# Nanobody variants against the GspB C-terminal domain

The target is a type II secretion system protein from Pseudomonadota that contains a GspB C-terminal domain.

Target sequence: MRFSDLPVEVQVEIPKLQITVHAYSPVPKERLVGINDLLLREGGSVSPDLKLEQITPDGMVMTYKGYRFRRGVR

Starting nanobody, numbered sequentially along the chain: QVQLVETGGGLVQAGGSLRLSCAASGNIFSFDMMGWFRQAPGKQRELVAAITRDGSTNYADSVKGRFTISRDNTKGSVYLQMNSLKPEDTAVYYCAALYELGPDRWRMYWGRGTQVTVSS

Predicted starting complex, target first:
Amino acid sequence: MRFSDLPVEVQVEIPKLQITVHAYSPVPKERLVGINDLLLREGGSVSPDLKLEQITPDGMVMTYKGYRFRRGVR
Amino acid sequence: QVQLVETGGGLVQAGGSLRLSCAASGNIFSFDMMGWFRQAPGKQRELVAAITRDGSTNYADSVKGRFTISRDNTKGSVYLQMNSLKPEDTAVYYCAALYELGPDRWRMYWGRGTQVTVSS
């Protein structure tokens, strides 16, 4: 599911996310994503309800209030 | 609040050396990691080198053996010694500092960047 596939009321609750860093590696511990002024490993939270679940070679998978969605690096 | 100021950038011929310095204002002893990122035109910002509070280092493969990161906890500074520079090292270099907020989650502070240009 892409971000644009989420219900509109869910999309408006998610703040604008600027991806500042995206580093992928086959080694999970080396994966990092920068979002706004935060740097996260897999499992890190952007906010209490918004989690970075997985870092992929071309983006990431996030969860928000039980919705799981994909996001690119743009 | 926190400001990171890079110095030491400039124009250098291939094979030359530069030393970048980063001074942090505020309580710099509280940062868990400091490092350098770079961004060439049309590319994503990439990690160059990082150093933890206890001195552990990490380098991008493209700079291993040529670049050395160091940290002076008494002066609150981080440095990047860049040797054997190549034109492909041309980029804006950003100092970054990380403050741990929790598991797998850091506050990232960025400097304004300093231009490094390596001519052939």

All structures and binding outcomes here are computed predictions, and none has been measured in an assay.

1. Given P103A+D104R, the variant is expected to equal the starting design, which stays the running best. In the binder's CDR3, D104 makes a backbone hydrogen bond and a salt bridge with target R41. Arginine keeps the backbone bond, loses the salt bridge, and reaches target G43 and the backbone of E42, while A103 only grazes target G44. The new contacts may offset the lost charge pair.

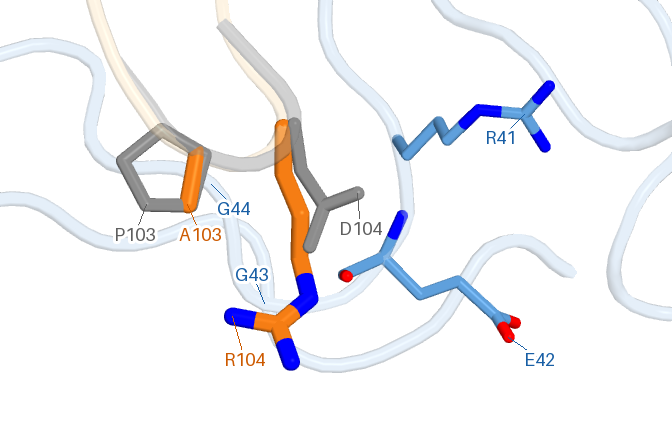
D104R and P103A beside target R41, E42, G43 and G44, with old side chains gray, new ones orange and target residues blue. These views use one predicted model apiece and draw its polar contacts as dashes; the text follows the consensus of the predictions, so the two can differ.

2. Adding G55D+D104N should make binding tighter, and this variant becomes the running best. N104 keeps its hold on target R41 but trades the salt bridge for a hydrogen bond to the target's E42 backbone, something an amide can donate and a carboxylate cannot. Position 55, in CDR2, has no lasting target contact before or after. That makes N104 the likelier source of the gain, though the swaps are not separated.

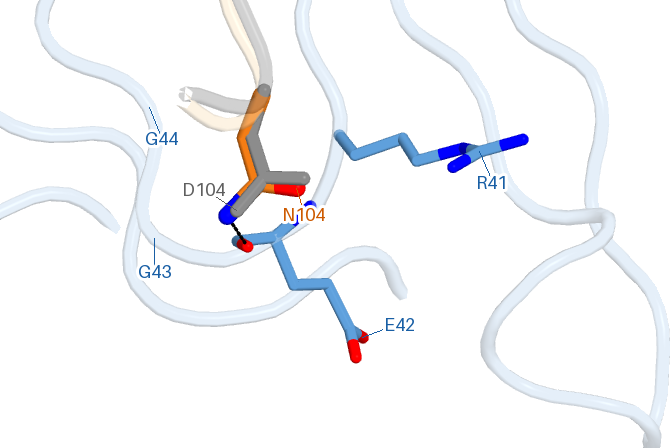
D104N beside target R41, E42, G43 and G44.

3. With N104R+R105F included, the binder is predicted to underperform the running best badly. Binder R105 had rested against target L40 and hydrogen-bonded to the S45 backbone, but the variant has no reliable docked arrangement to compare. Arginine was tolerated at 104 in variant 1, so suspicion falls on the phenylalanine or the combination.

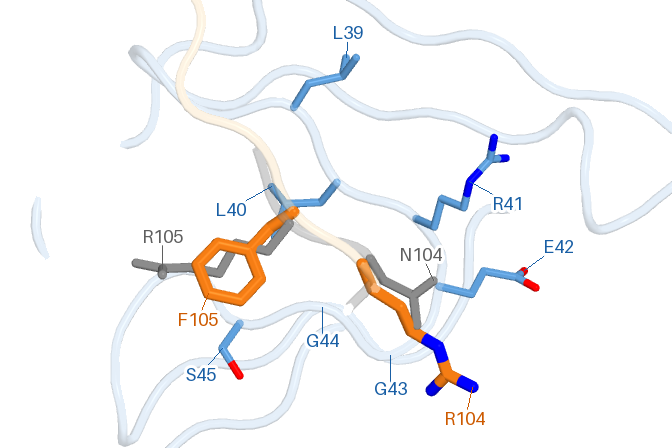
N104R and R105F with target residues L39 through S45.

4. Applied to the running best, R107H+M108Y strongly disfavors binding in the prediction. In CDR3, R107 had formed a salt bridge with target D37, while M108 bonded to the D37 backbone and lay against target L39. The variant cannot be placed with confidence. A shorter, mostly neutral histidine is a poor substitute in a salt bridge, and tyrosine adds rigid bulk, so either could be responsible.

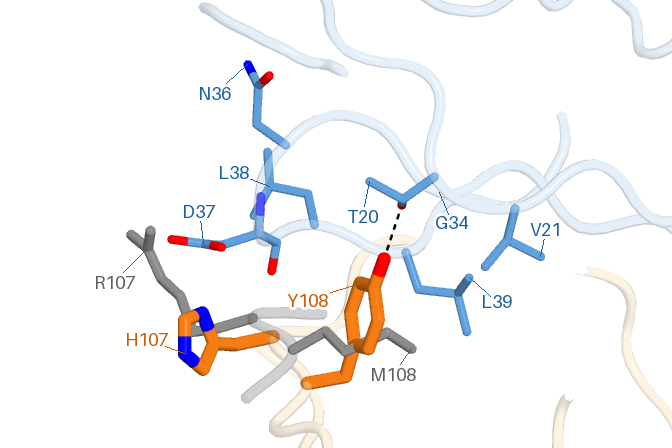
M108Y and R107H with target T20, V21 and N36 through L39.

5. For the N104P+R105Q variant, we'd expect binding to be far weaker than the running best's. Again no dependable complex emerges. Proline lacks a backbone NH and restricts the loop, which could disrupt the main-chain pairing with target R41, although the glutamine may also contribute.

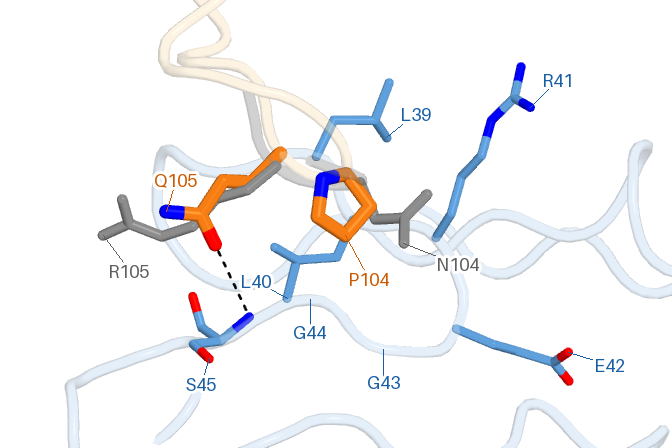
N104P and R105Q with target residues L39 through S45.

6. Given P103H+N104E, the variant is expected to fall short of the running best. Glutamate restores a salt bridge with target R41 but gives up the bond to the E42 backbone, and H103 loses proline's faint touch on target G44. Binder R105 also lets go of target S45, while binder M108 gains contact with D37. An acid at 104 seems to offer no advantage over the amide.

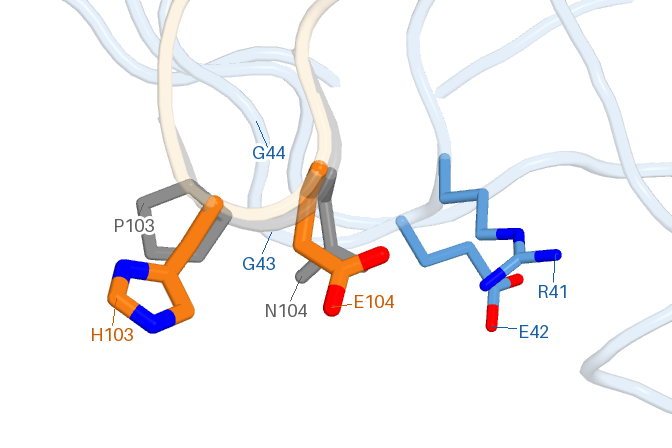
N104E and P103H beside target R41, E42, G43 and G44.

7. Adding N104L+R105H should make binding much weaker. L104 keeps the backbone bond to target R41 and spreads over G43 and G44, and H105 still meets target L40. However, the hydrogen bonds to the target backbone at E42 and S45 both disappear. Nonpolar contact is probably a poor replacement along a loop with exposed peptide groups.

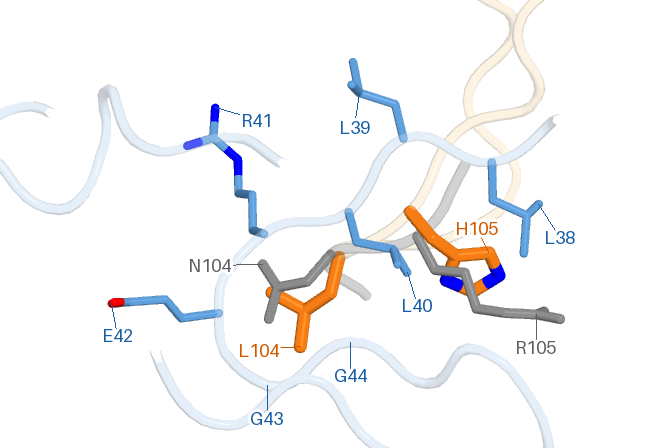
N104L and R105H with target residues L38 through G44.

8. With M108I alone, the binder is predicted to outbind the running best, and the swap is carried forward. The backbone bond to target D37 stays, while the side chain moves from target L39 onto D37 and L38. Binder L98 also loses its contact with L39. Isoleucine is β-branched and favors an extended backbone, so it may steady this stretch of CDR3 against the target's strand.

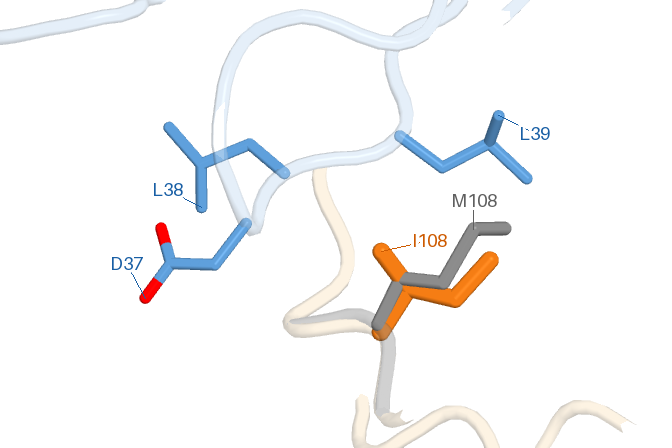
M108I beside target D37, L38 and L39.

9. Applied to the running best, F31Y+R105A is predicted to be binding-neutral, so it is not kept. Position 31, in CDR1, makes no stable target contact with either ring. A105 loses the hydrogen bond to target S45 and only brushes L39 and L40, which suggests that the long arginine side chain is dispensable.

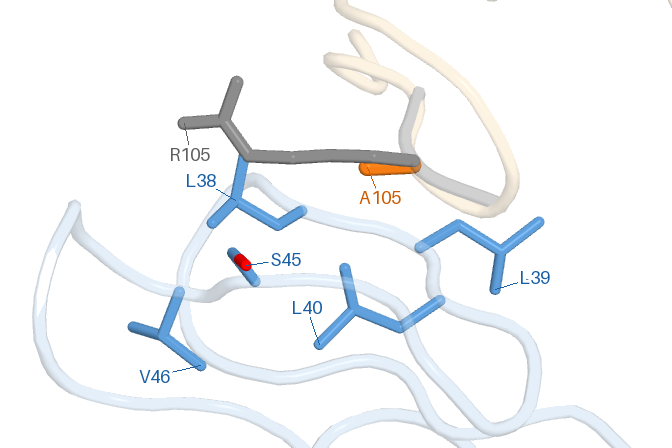
R105A near target L38, L39, L40, S45 and V46.

10. For the Y99N+R105A variant, we'd expect binding to be stronger than the running best's, and both swaps are carried forward. A105 again replaces arginine's contacts with light ones, here to target L39, L40 and S45. Neither residue at CDR3 position 99 engages the target consistently. Comparison with variant 9 points toward Y99N, perhaps through loop shape, but the contacts do not explain the gain.

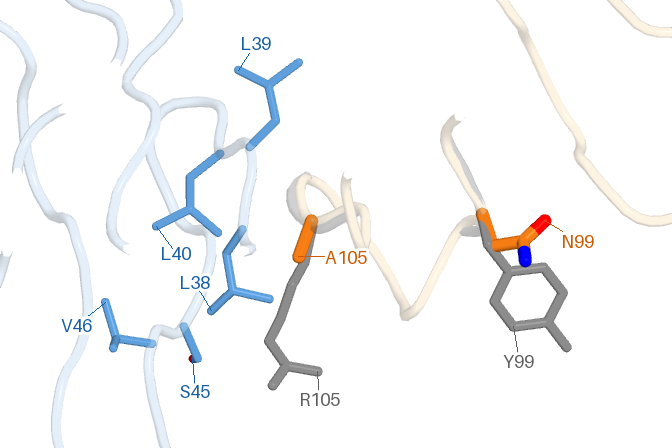
R105A and Y99N, with target L38, L39, L40, S45 and V46.

11. Given S30Q+T52S, the variant is expected to match the running best, which stays as it is. These positions, in CDR1 and CDR2, have no persistent target contact before or after, consistent with the lack of effect.

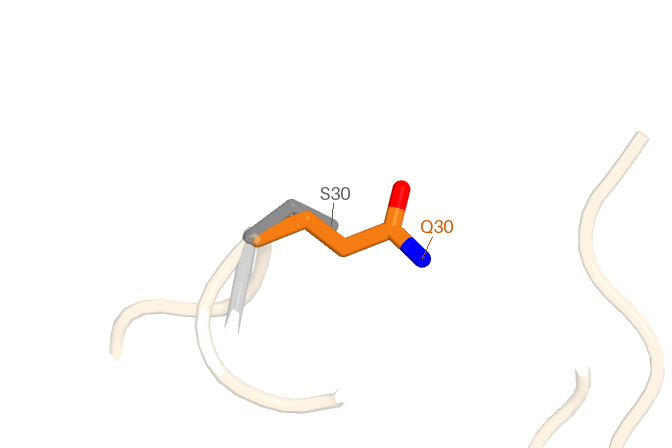
S30Q, with no target residue close enough to be drawn.

12. Adding R107S+I108L should make binding weaker. Serine loses the salt bridge with target D37 and only skims D37 and L38. Leucine keeps the backbone bond but leans toward target L39, as methionine did. Both the missing charge and the shifted packing are plausible costs.

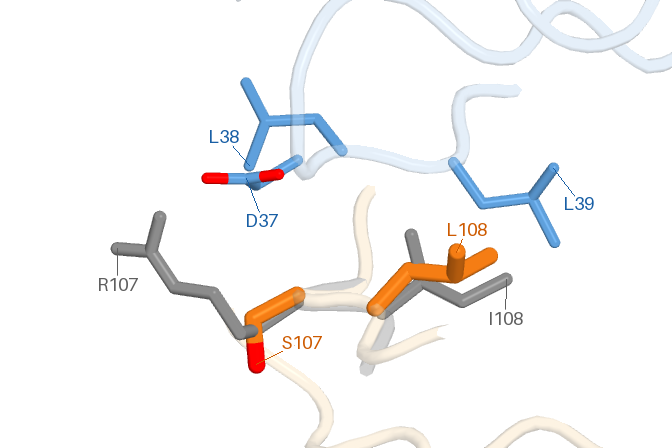
I108L and R107S beside target D37, L38 and L39.

13. With A105G+W106T included, the binder is predicted to fall far behind the running best, and no credible docking is found. Binder W106 had hydrogen-bonded to the backbone of target L39 and laid its indole against L39 and R41. Threonine cannot cover that surface, and glycine next door may loosen the loop further.

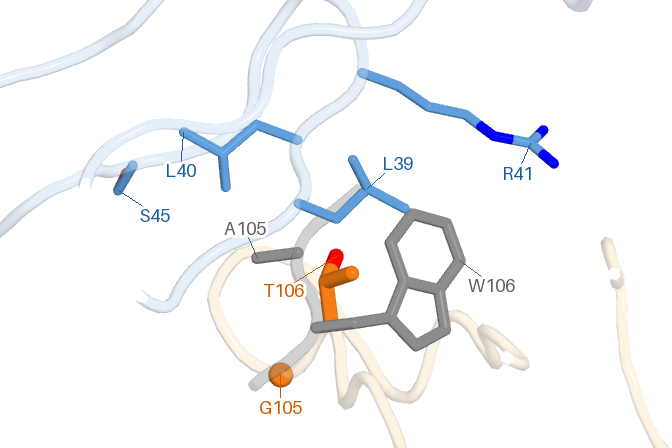
W106T and A105G with target L39, L40, R41 and S45.

14. Applied to the running best, L101E+P103N is expected to disfavor binding. In CDR3, E101 sits more firmly against target L38 than leucine did, and N103 grazes target G43 as well as G44. No contact is obviously lost. Placing a charge against a leucine, or giving up proline's rigidity, might account for the drop.

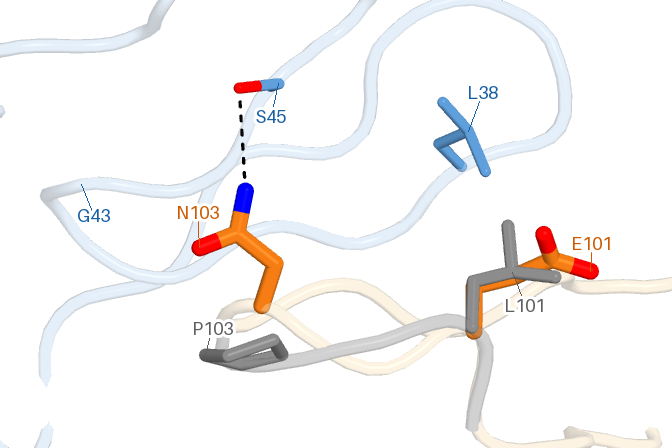
P103N and L101E near target L38, G43 and S45.

15. For the N104Y+W106F variant, we'd expect binding to be weaker than the running best's. Both positions keep their backbone bonds, but Y104 exchanges the hydrogen bond to target E42 for contact with G43, and F106 no longer lies against target L39 and R41. Framework Q44 of the binder gains contact with target V73. The smaller ring at 106 seems unable to span what tryptophan does.

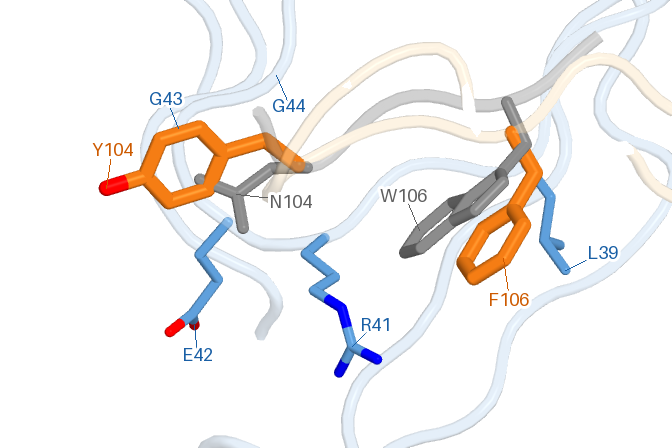
N104Y and W106F with target L39 and R41 through G44.

16. Given A105Y+R107G, the variant is expected to fall far short of the running best. Y105 makes fuller contact with target L40, but G107 loses the salt bridge and hardly reaches target D37 and L38. The lost charge pair and a more flexible backbone are likely costs, and a ring at 105 may be another.

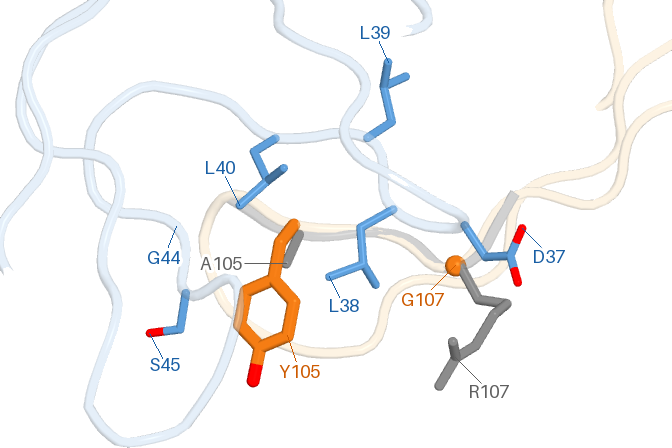
A105Y and R107G with target D37 through L40, G44 and S45.

17. Adding R107V+I108F should make binding much weaker. The prediction settles on no trustworthy complex, so there are no new contacts to inspect. As in variant 4, the arginine that pairs with target D37 is removed while a ring goes in at 108, and the two effects cannot be told apart.

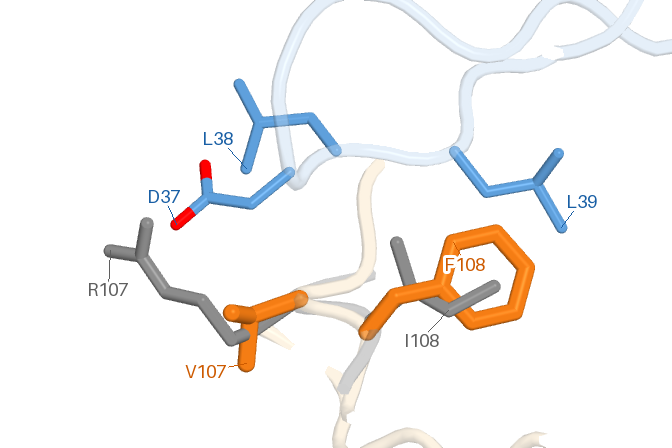
I108F and R107V beside target D37, L38 and L39.

18. With N104T+I108L included, the binder is predicted to underperform the running best. T104 stays against target R41 but no longer bonds to the E42 backbone. L108 touches target L38 and L39, losing isoleucine's side-chain contact with D37. Since binder R107 is retained, small changes on these flanking positions appear costly in their own right.

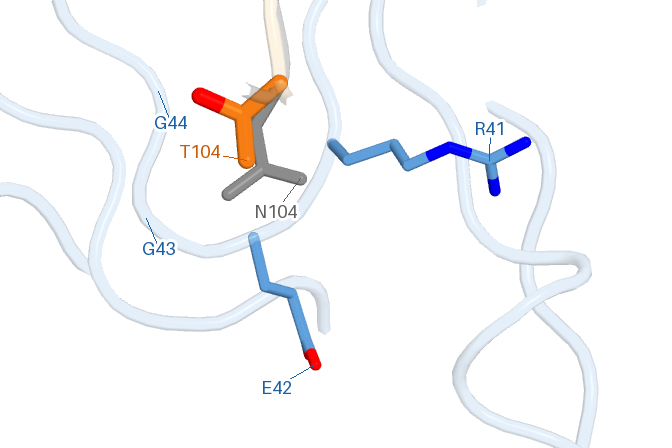
N104T beside target R41, E42, G43 and G44.

19. Applied to the running best, R107S+I108Y strongly disfavors predicted binding. Y108 adds hydrogen bonds to target T20 and the N36 backbone and covers D37 through L39, while S107 again forfeits the salt bridge with D37. The drop is larger than with serine and leucine in variant 12, which suggests that tyrosine fits poorly despite its extra contacts.

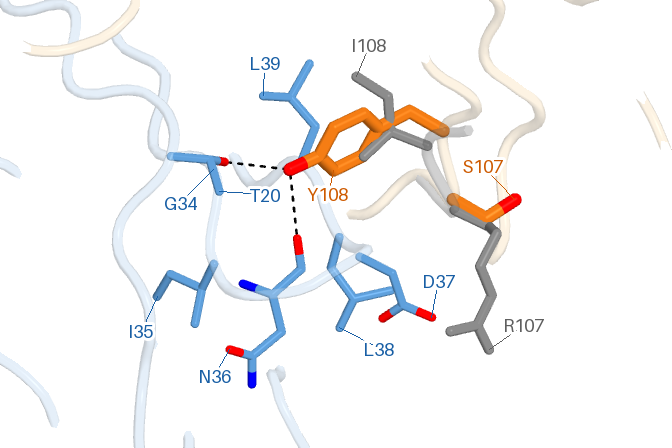
I108Y and R107S with target T20 and G34 through L39.

The overall best is variant 10, which carries G55D+Y99N+D104N+R105A+M108I. It is predicted to bind far better than the starting design, with moderate confidence in the modelled interface.

Final sequence: QVQLVETGGGLVQAGGSLRLSCAASGNIFSFDMMGWFRQAPGKQRELVAAITRDDSTNYADSVKGRFTISRDNTKGSVYLQMNSLKPEDTAVYYCAALNELGPNAWRIYWGRGTQVTVSS

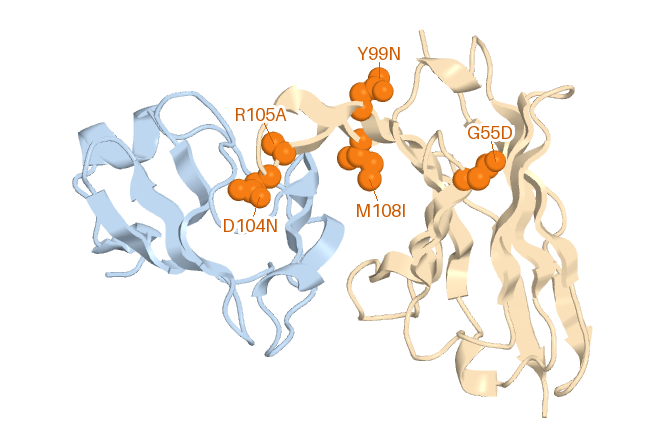
The final complex, with the target pale blue, the binder pale orange and side chains that differ from the start as orange spheres.

The predictions favor a CDR3 that runs along target D37 to R41, with the backbones of binder N104, W106 and I108 bonded to target R41, L39 and D37 respectively. The framework supports it: binder F37 and W110 rest against target V21, and binder R45 and Q44 hydrogen-bond to the target backbone at T20 and V73.

On the binder, the favored side chains are a small amide at 104 to reach the target's E42 backbone, tryptophan at 106 to cover target L39 and R41, arginine at 107 to pair with target D37, and isoleucine at 108. Alanine suffices at 105. D55 and N99 belong to the best design but have no clear interface role.

The predictions argue against replacing W106 or R107, putting proline at 104, or putting aromatic rings at 105 or 108. Each of these comes only from paired swaps, so the individual blame remains an inference.